Scientist: The target is a DUF3221 domain-containing protein: MKKRFIFVLLLTVSMVGYVGWSQNSQSTLGKMEGTLLKSTNDVNLIISDQGAIDMNNQTGDENLFNDLKSGDLIQITHDEIAESYPAQTSIYSCELIESGSTEDIPQDTLDSLQEMGWTFDLR

The starting design is a 66-residue minibinder: GIYFFPYYDDGILYFLFFFKNKNGQPKVLLFPLSKSPEARRRVRRNREEILREPAVAAALRRARAQ

Structure prediction before any mutation:
Amino acid sequence: MKKRFIFVLLLTVSMVGYVGWSQNSQSTLGKMEGTLLKSTNDVNLIISDQGAIDMNNQTGDENLFNDLKSGDLIQITHDEIAESYPAQTSIYSCELIESGSTEDIPQDTLDSLQEMGWTFDLR
Amino acid sequence: GIYFFPYYDDGILYFLFFFKNKNGQPKVLLFPLSKSPEARRRVRRNREEILREPAVAAALRRARAQ
């Protein structure tokens, strides 16, 4: 009984120190180029050689995608990618690299997402 | 409910979970049973092709119909 109390106390002190160290490290954001694909439900995907990724807007600009259209080539910074299909990530920047059109969107990707029940704004 | 579908391909067993996110958008989670980096790269590169396989496509249509 008494030894377990001392053990718990030592673990608590170690965890506090360990957490302090971890908070000093910042994850490096990834960088990716891809083709924007806008859904009709105000969800935005980036299509790359890694497939379709659902972008959660963490840039602070809620109008980030208003002037962009499906087919545009964009560059983003992002955190970890959750590996569902479509995948998911948060983004912290988005820049237009080149204006595009629906012809720039891979048809296989469109077909797969539409089979799942996604609908897209292709204008 | 939750729709779960085992799928075997090229020596790798996958589990597919069909769900909708908070916005009602359909998603599929593909879990390779293998922990190898090769299995992970394969899922990332081939998700669309795996989803087009006849058995997987049929399971997806069933999950979509709810």
């Amino acid at each position: 009984m008494k030894k377990r109390f001392i053990f718990v106390l030592l673990l608590t002190v170690s965890m506090v120190g360990y957490v302090g160290w971890s908070q000093n490290s910042q994850s490096t954001l990834g960088k990716m180029e891809g083709t924007l694909l806008k859904s009709t439900n105000d969800v935005n995907l980036i299509i790359s050689d890694q497939g379709a990724i659902d972008m959660n807007n963490q840039t602070g600009d809620e109008n980030l995608f208003n002037d962009l259209k499906s087919g545009d080539l964009i560059q983003i910074t992002h955190d970890e990618i959750a590996e569902s299909y479509p995948a998911q990530t948060s983004i912290y920047s988005c820049e237009l690299i080149e204006s595009g059109s629906t012809e720039d969107i891979p048809q296989d990707t469109l077909d797969s997402l539409q089979e799942m029940g996604w609908t897209f704004d292709l204008r | 409910g939750i729709y779960f579908f085992p799928y075997y391909d090229d020596g790798i067993l996958y589990f597919l979970f069909f769900f909708k996110n908070k916005n009602g958008q359909p998603k599929v989670l593909l879990f390779p049973l293998s922990k190898s980096p090769e299995a992970r790269r394969r899922v990332r590169r081939n998700r669309e092709e795996i989803l087009r396989e006849p058995a997987v496509a049929a399971a997806l249509r069933r999950a979509r119909a709810q």

What is the site like?

Colleague: It includes two target stretches, E83 to Q88 and D108 to W118, along with L9, V13, N41, V43 and D54, so it mixes acidic, polar and hydrophobic side chains. All structures and outcomes here are computed, not measured. The starting design, our first running best, has no reliably predicted placement on the target, so its contacts are unknown.

Scientist: What happens with K27->H/F31->E/L60->I, in the binder's third strand and second helix?

Colleague: The variant ranks about level with the start and is not kept. Its placement is just as uncertain.

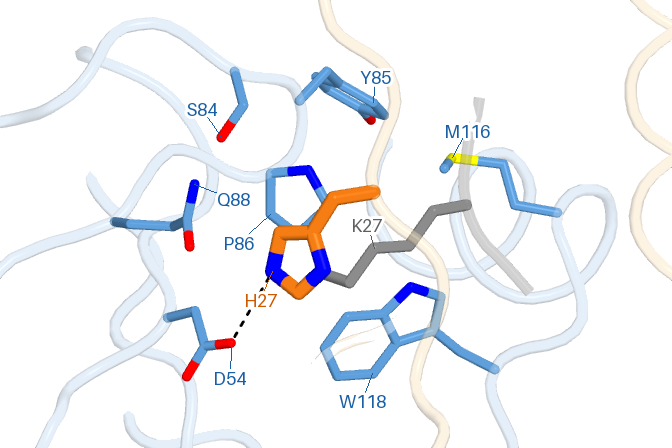
Binder K27->H near target D54, Y85 and W118, with the old side chain gray, the new one orange and target residues blue. Here and below, any dashes link polar atoms that lie close in one sampled model; a bond that most other predictions lack is treated as absent in the text.

Scientist: And Q25->L/L60->V, in the same strand and helix?

Colleague: The modelled interaction is essentially unchanged. A hydrophobic residue at 25 and a smaller one at 60 leave the pose unresolved, and the start stays.

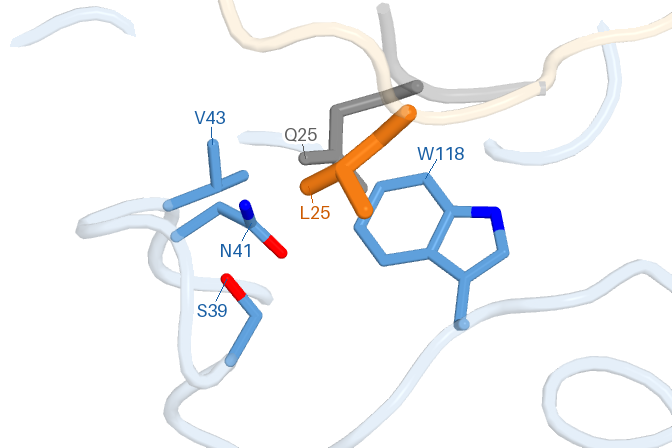
Binder Q25->L near target N41, V43 and W118.

Scientist: How about Q25->Y/L29->Y/R44->A?

Colleague: That adds two aromatic rings to the third strand and removes a positive charge from the first helix. It performs much like the start in silico, again without a dependable pose, and is set aside.

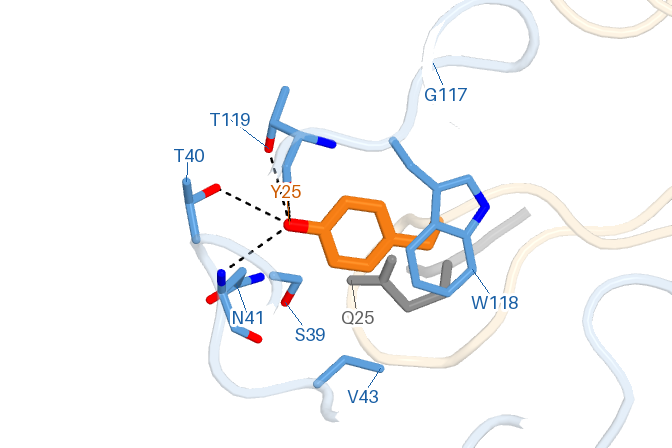
Overlay of binder Q25->Y near target N41, V43 and W118.

Scientist: What does E48->L/R64->P do?

Colleague: It removes a charge from each binder helix, and it ranks lower. Proline may disturb the second helix, but there are no trustworthy contacts to consult.

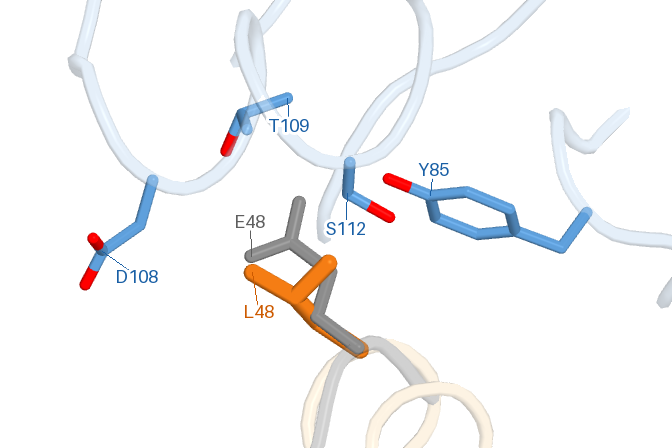
Overlay of binder E48->L near target Y85, T109 and S112.

Scientist: And R52->H/R64->H, swapping an arginine in each helix for a shorter, mostly neutral residue?

Colleague: The modelled interaction gets weaker. Losing positive charge might matter against the site's acidic residues, although the placement remains uncertain.

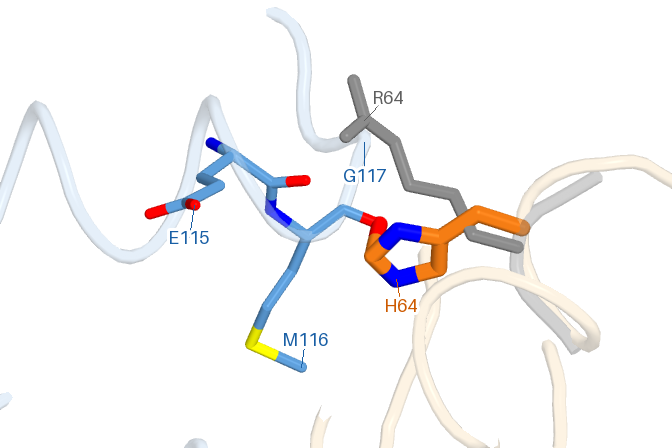
Overlay of binder R64->H near target E115, M116 and G117.

Scientist: What about R44->Q/E48->Y/R64->L, replacing three charged helix residues?

Colleague: It underperforms in silico, still with no clear pose. Every variant lacking binder R64 ranks lower, which suggests that arginine is useful, but none changes it alone.

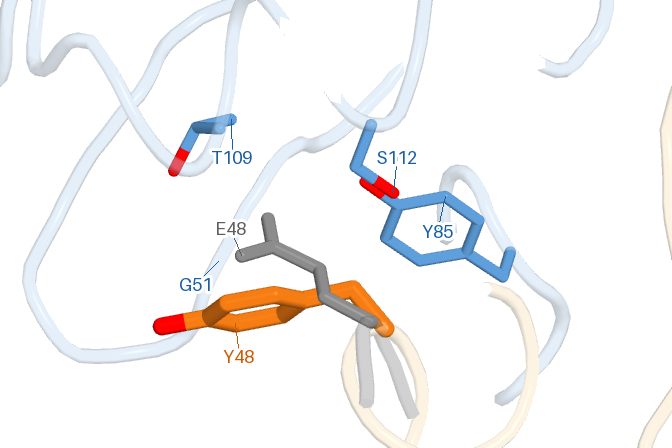
Overlay of binder E48->Y near target Y85, T109 and S112.

Scientist: And E48->P by itself?

Colleague: This ranks lower than the start. No contacts can be assigned, but proline lacks the backbone NH needed for helical hydrogen bonding and may distort the first helix.

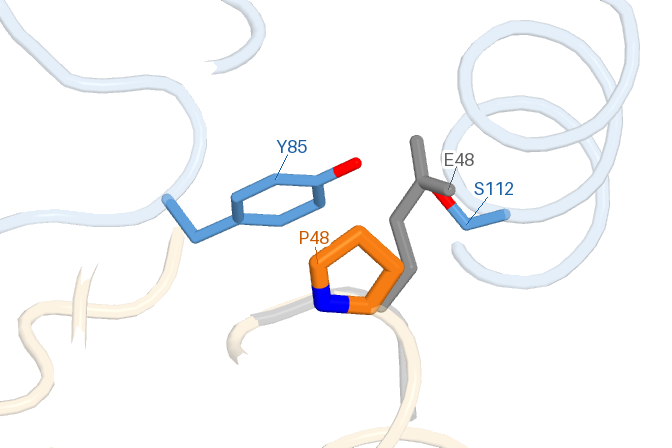
Overlay of binder E48->P near target Y85 and S112.

Scientist: How does F18->Y/A57->R fare, in the second strand and second helix?

Colleague: It outperforms the start in silico and becomes the running best, now with a well-defined pose. Binder Y18 hydrogen-bonds to the backbone of target M116, while binder R57 lies against target E115 and forms a salt bridge. The added hydroxyl and charge both find partners, so either or both may help.

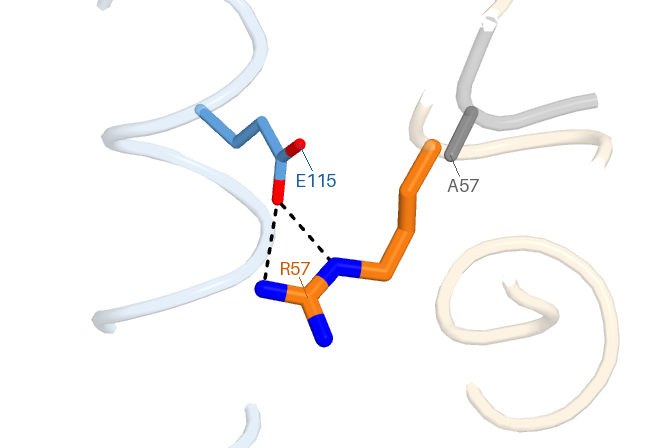
Binder A57->R beside target E115.

Scientist: From there, what about R57->H, at the residue paired with target E115?

Colleague: The modelled interaction gets weaker, and the placement becomes uncertain again. Histidine probably lacks the reach and charge for that salt bridge, as does the original alanine. R57 stays.

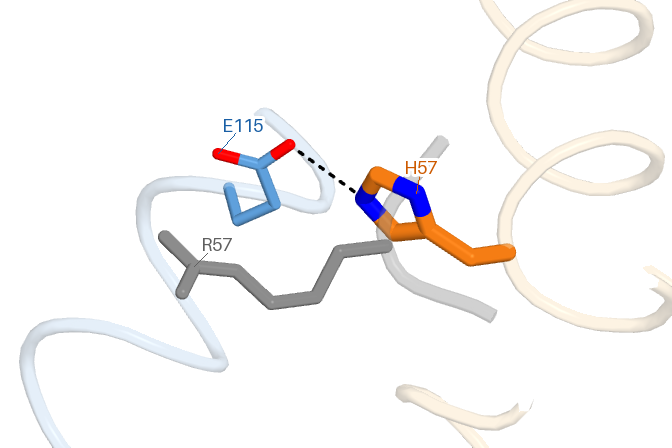
Binder R57->H beside target E115.

Scientist: And P26->F, in the third strand?

Colleague: The proline nestles against target M116, G117 and W118, and its backbone hydrogen-bonds to W118. The variant ranks far lower and has no reliable pose. A bulky ring probably fits poorly there, and proline's rigidity may also help position the backbone.

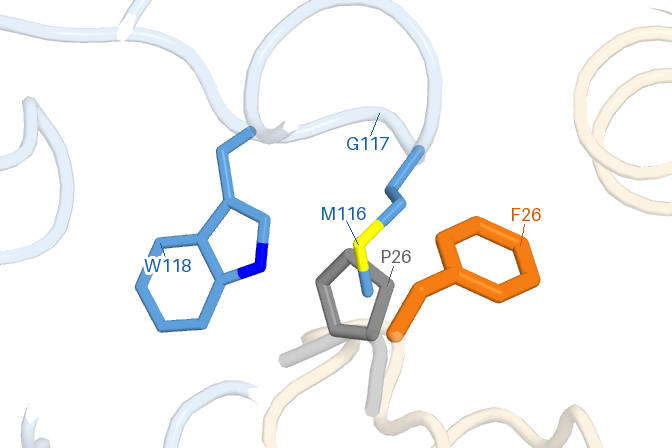
Overlay of binder P26->F near target M116, G117 and W118.

Scientist: What happens with L51->V?

Colleague: This first-helix leucine rests on target Y85. With valine the modelled interaction gets stronger, giving a new running best. V51 still touches Y85, but the pose shifts: binder F4 meets target V8, binder F15 meets target F7 and L11, and binder E48 loses hydrogen bonds to target Y85 and T109. The smaller side chain may let the binder settle more comfortably.

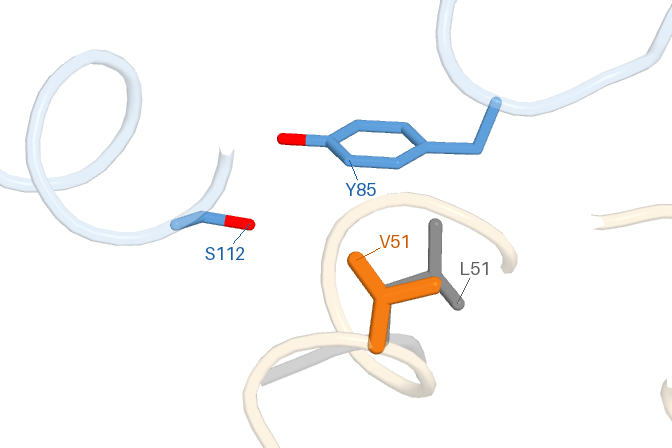
Overlay of binder L51->V near target Y85 and S112.

Scientist: And R40->P, earlier in that helix?

Colleague: The arginine lies against the target's own Y18. The variant underperforms by a wide margin in silico, and its placement is no longer clear. Proline likely disrupts the helix as well as removing that contact.

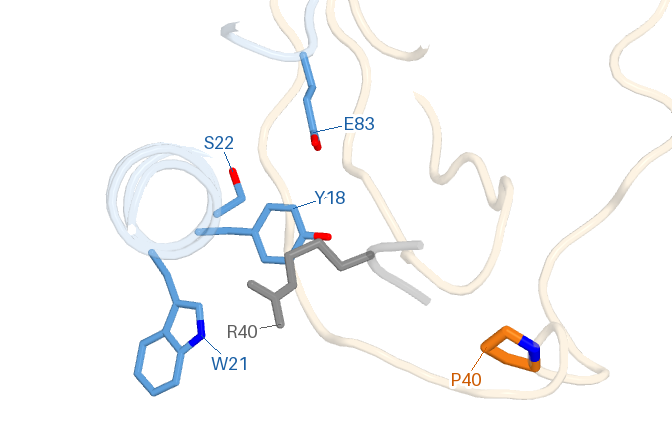
Overlay of binder R40->P near target Y18, W21 and E83.

Scientist: What about Q25->R/V51->L?

Colleague: Binder Q25 touches target V43 and W118, and binder V51 touches target Y85. The pair ranks lower. R25 keeps those neighbours and adds a salt bridge to target D54. L51 still meets Y85, and binder E48 regains its bond there, but the binder's F4 and F15 contacts vanish. Undoing the valine mutation plausibly explains the drop, so a new salt bridge is no guarantee of a better rank.

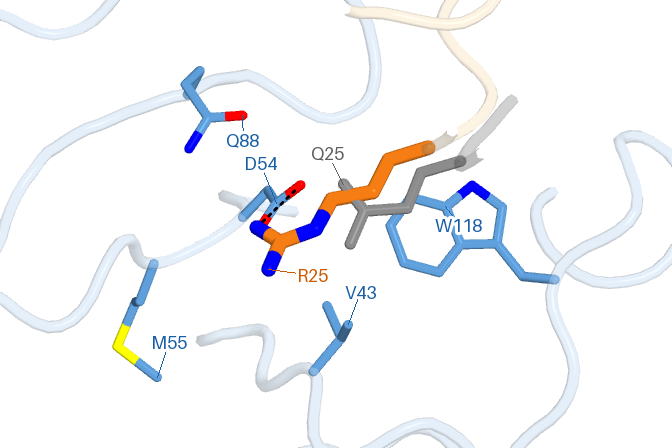
Binder Q25->R near target V43, D54 and W118.

Scientist: How about R47->K/L60->I, one in each helix?

Colleague: Binder R47 hydrogen-bonds to the backbone of target S84, and binder L60 only grazes target M116. This variant ranks higher, and both mutations carry forward. K47 keeps the backbone bond, while I60 sits more fully against M116, a hydrophobic match that may contribute. Binder E48 bonds to target Y85 again, and the binder's F4 and F15 contacts disappear, so those seem dispensable.

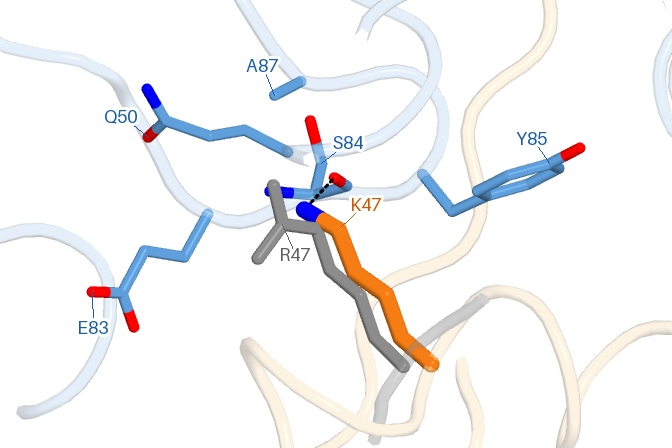
Binder R47->K near target E83, S84 and Y85.

Scientist: And Y18->N/F19->L, in the second strand?

Colleague: Binder Y18 bonds to the backbone of target M116, whereas binder F19 has no lasting target contact. The modelled interaction gets much weaker, with no dependable pose. Asparagine may be too short to replace tyrosine's bond, though the mutation at 19 could also unsettle the fold.

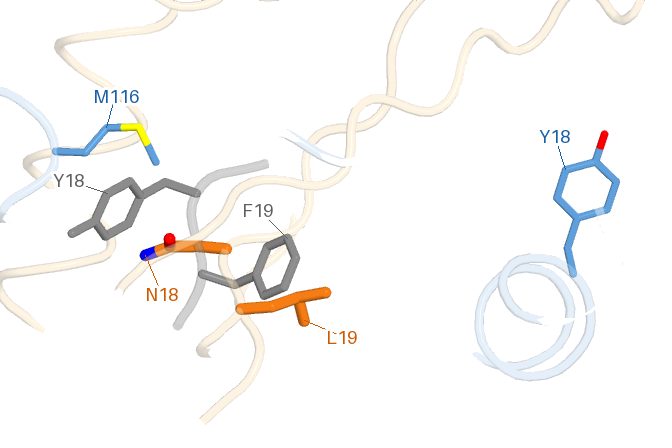
Binder Y18->N/F19->L with target Y18 and M116.

Scientist: What does L30->I do?

Colleague: This third-strand leucine makes no consistent contact with the target. The variant outperforms the running best in silico and replaces it. Isoleucine makes no consistent contact either, but the pose shifts. Binder K47 now lies against target Y85. Binder E48 leaves target G51 and A52 to touch and hydrogen-bond with target T109, which loses its bond to binder R52. The effect looks indirect, perhaps because beta-branched residues suit strands.

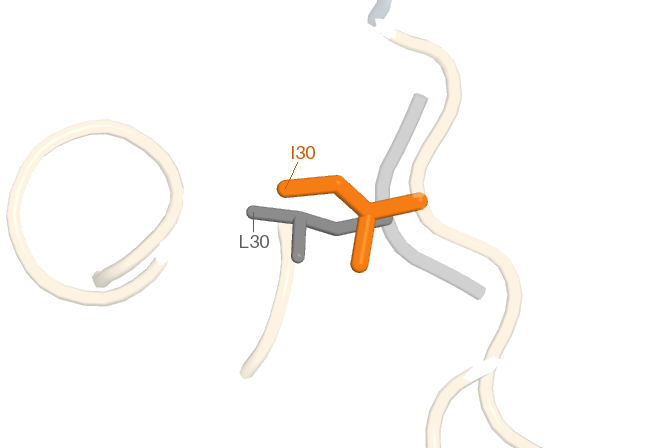
Binder L30->I, with no target residue close enough to draw.

Scientist: And F4->I/F15->L/K27->H, one in each of three strands?

Colleague: Neither phenylalanine now has a steady target partner, while binder K27 forms a salt bridge with target D54 and a hydrogen bond with target Q88. The modelled interaction gets stronger, and all three are kept. H27 hydrogen-bonds to D54 and fits among target S84, P86, Q88 and W118. Binder L15 brushes target L9, binder N21 gains a bond to D54, and binder L29 leaves target S84.

Histidine's ring may suit this partly polar, partly hydrophobic patch, but nothing isolates it. The same mutation, with different companions, leaves the starting design's rank about unchanged.

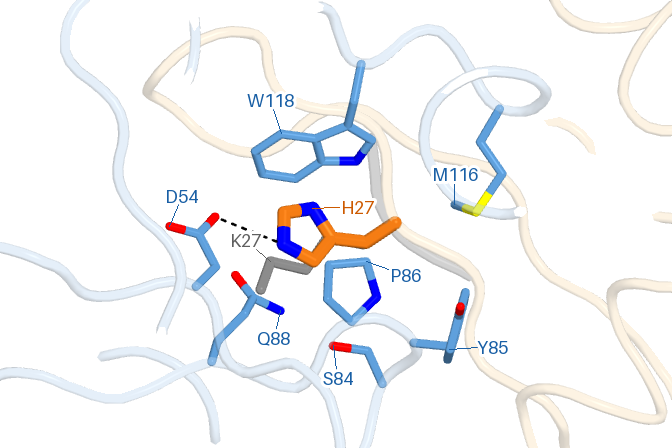
Overlay of binder K27->H near target D54, P86, Q88 and W118.

Scientist: What about L33->K/R44->T/I60->V?

Colleague: Binder L33, in a loop, has no regular target contact. Binder R44 forms a salt bridge with target E83, and binder I60 rests on target M116. The variant ranks lower and is dropped. K33 touches E83 and bonds to its backbone, and V60 still meets M116, but T44 has no steady partner. Binder L29 and K47 gain contact with target S84, while binder E48 loses target T109 and binder V51 loses M116. The lost salt bridge and contacts may outweigh the gains.

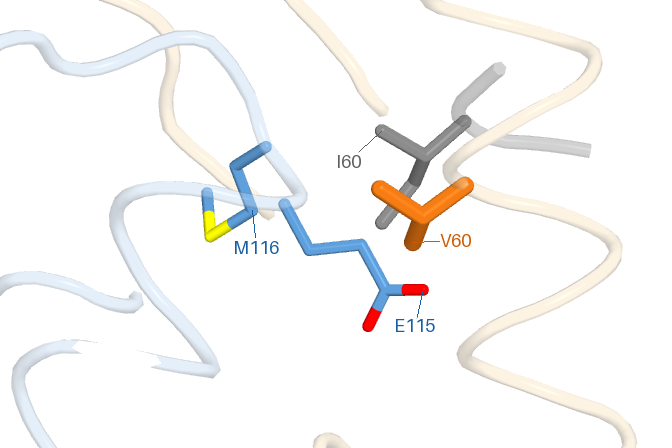
Binder I60->V near target E115 and M116.

Scientist: Which design is best overall?

Colleague: The one carrying F4->I/F15->L/F18->Y/K27->H/L30->I/R47->K/L51->V/A57->R/L60->I. It ranks far higher than the start and has a confidently predicted interface: GIYIFPYYDDGILYLLFYFKNKNGQPHVLIFPLSKSPEARRRVRRNKEEIVREPAVRAAIRRARAQ

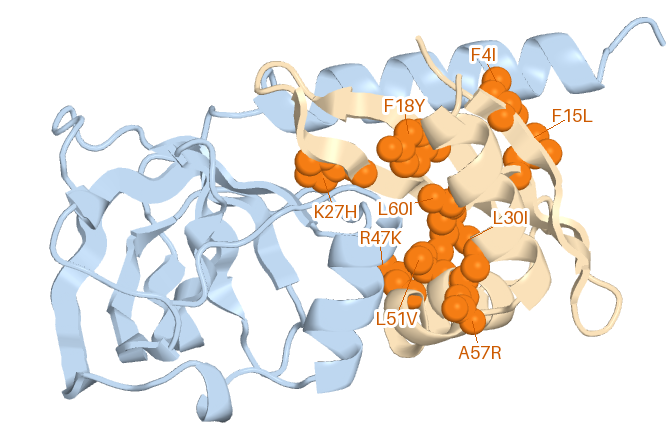
The final complex, with the target pale blue, the binder pale orange and side chains that differ from the start as orange spheres.

Scientist: So what does this target want from a binder?

Colleague: The predictions favor compact side chains around target Y85, M116 and W118: proline at binder position 26, valine at 51 and, less certainly, isoleucine at 60. Hydrogen bonds surround that packing. Binder Y18 reaches the backbone of target M116, binder V28 pairs backbone to backbone with target Y85, binder H27 and N21 meet target D54, and binder E48 links target Y85 and T109.

They also favor long, positive side chains facing the target's acids. The clearest case is binder R57 at target E115, which binder R61 and R64 also engage. Binder R44 and K47 pair with target E83, and binder R52 with target D108. Away from direct contact, isoleucine is preferred to leucine at binder position 30.

The predictions argue against prolines within the binder's helices, a bulky ring at 26 and histidine at 57. Shortening binder Y18 or removing R64 also looks risky, although that evidence comes only from combined mutations.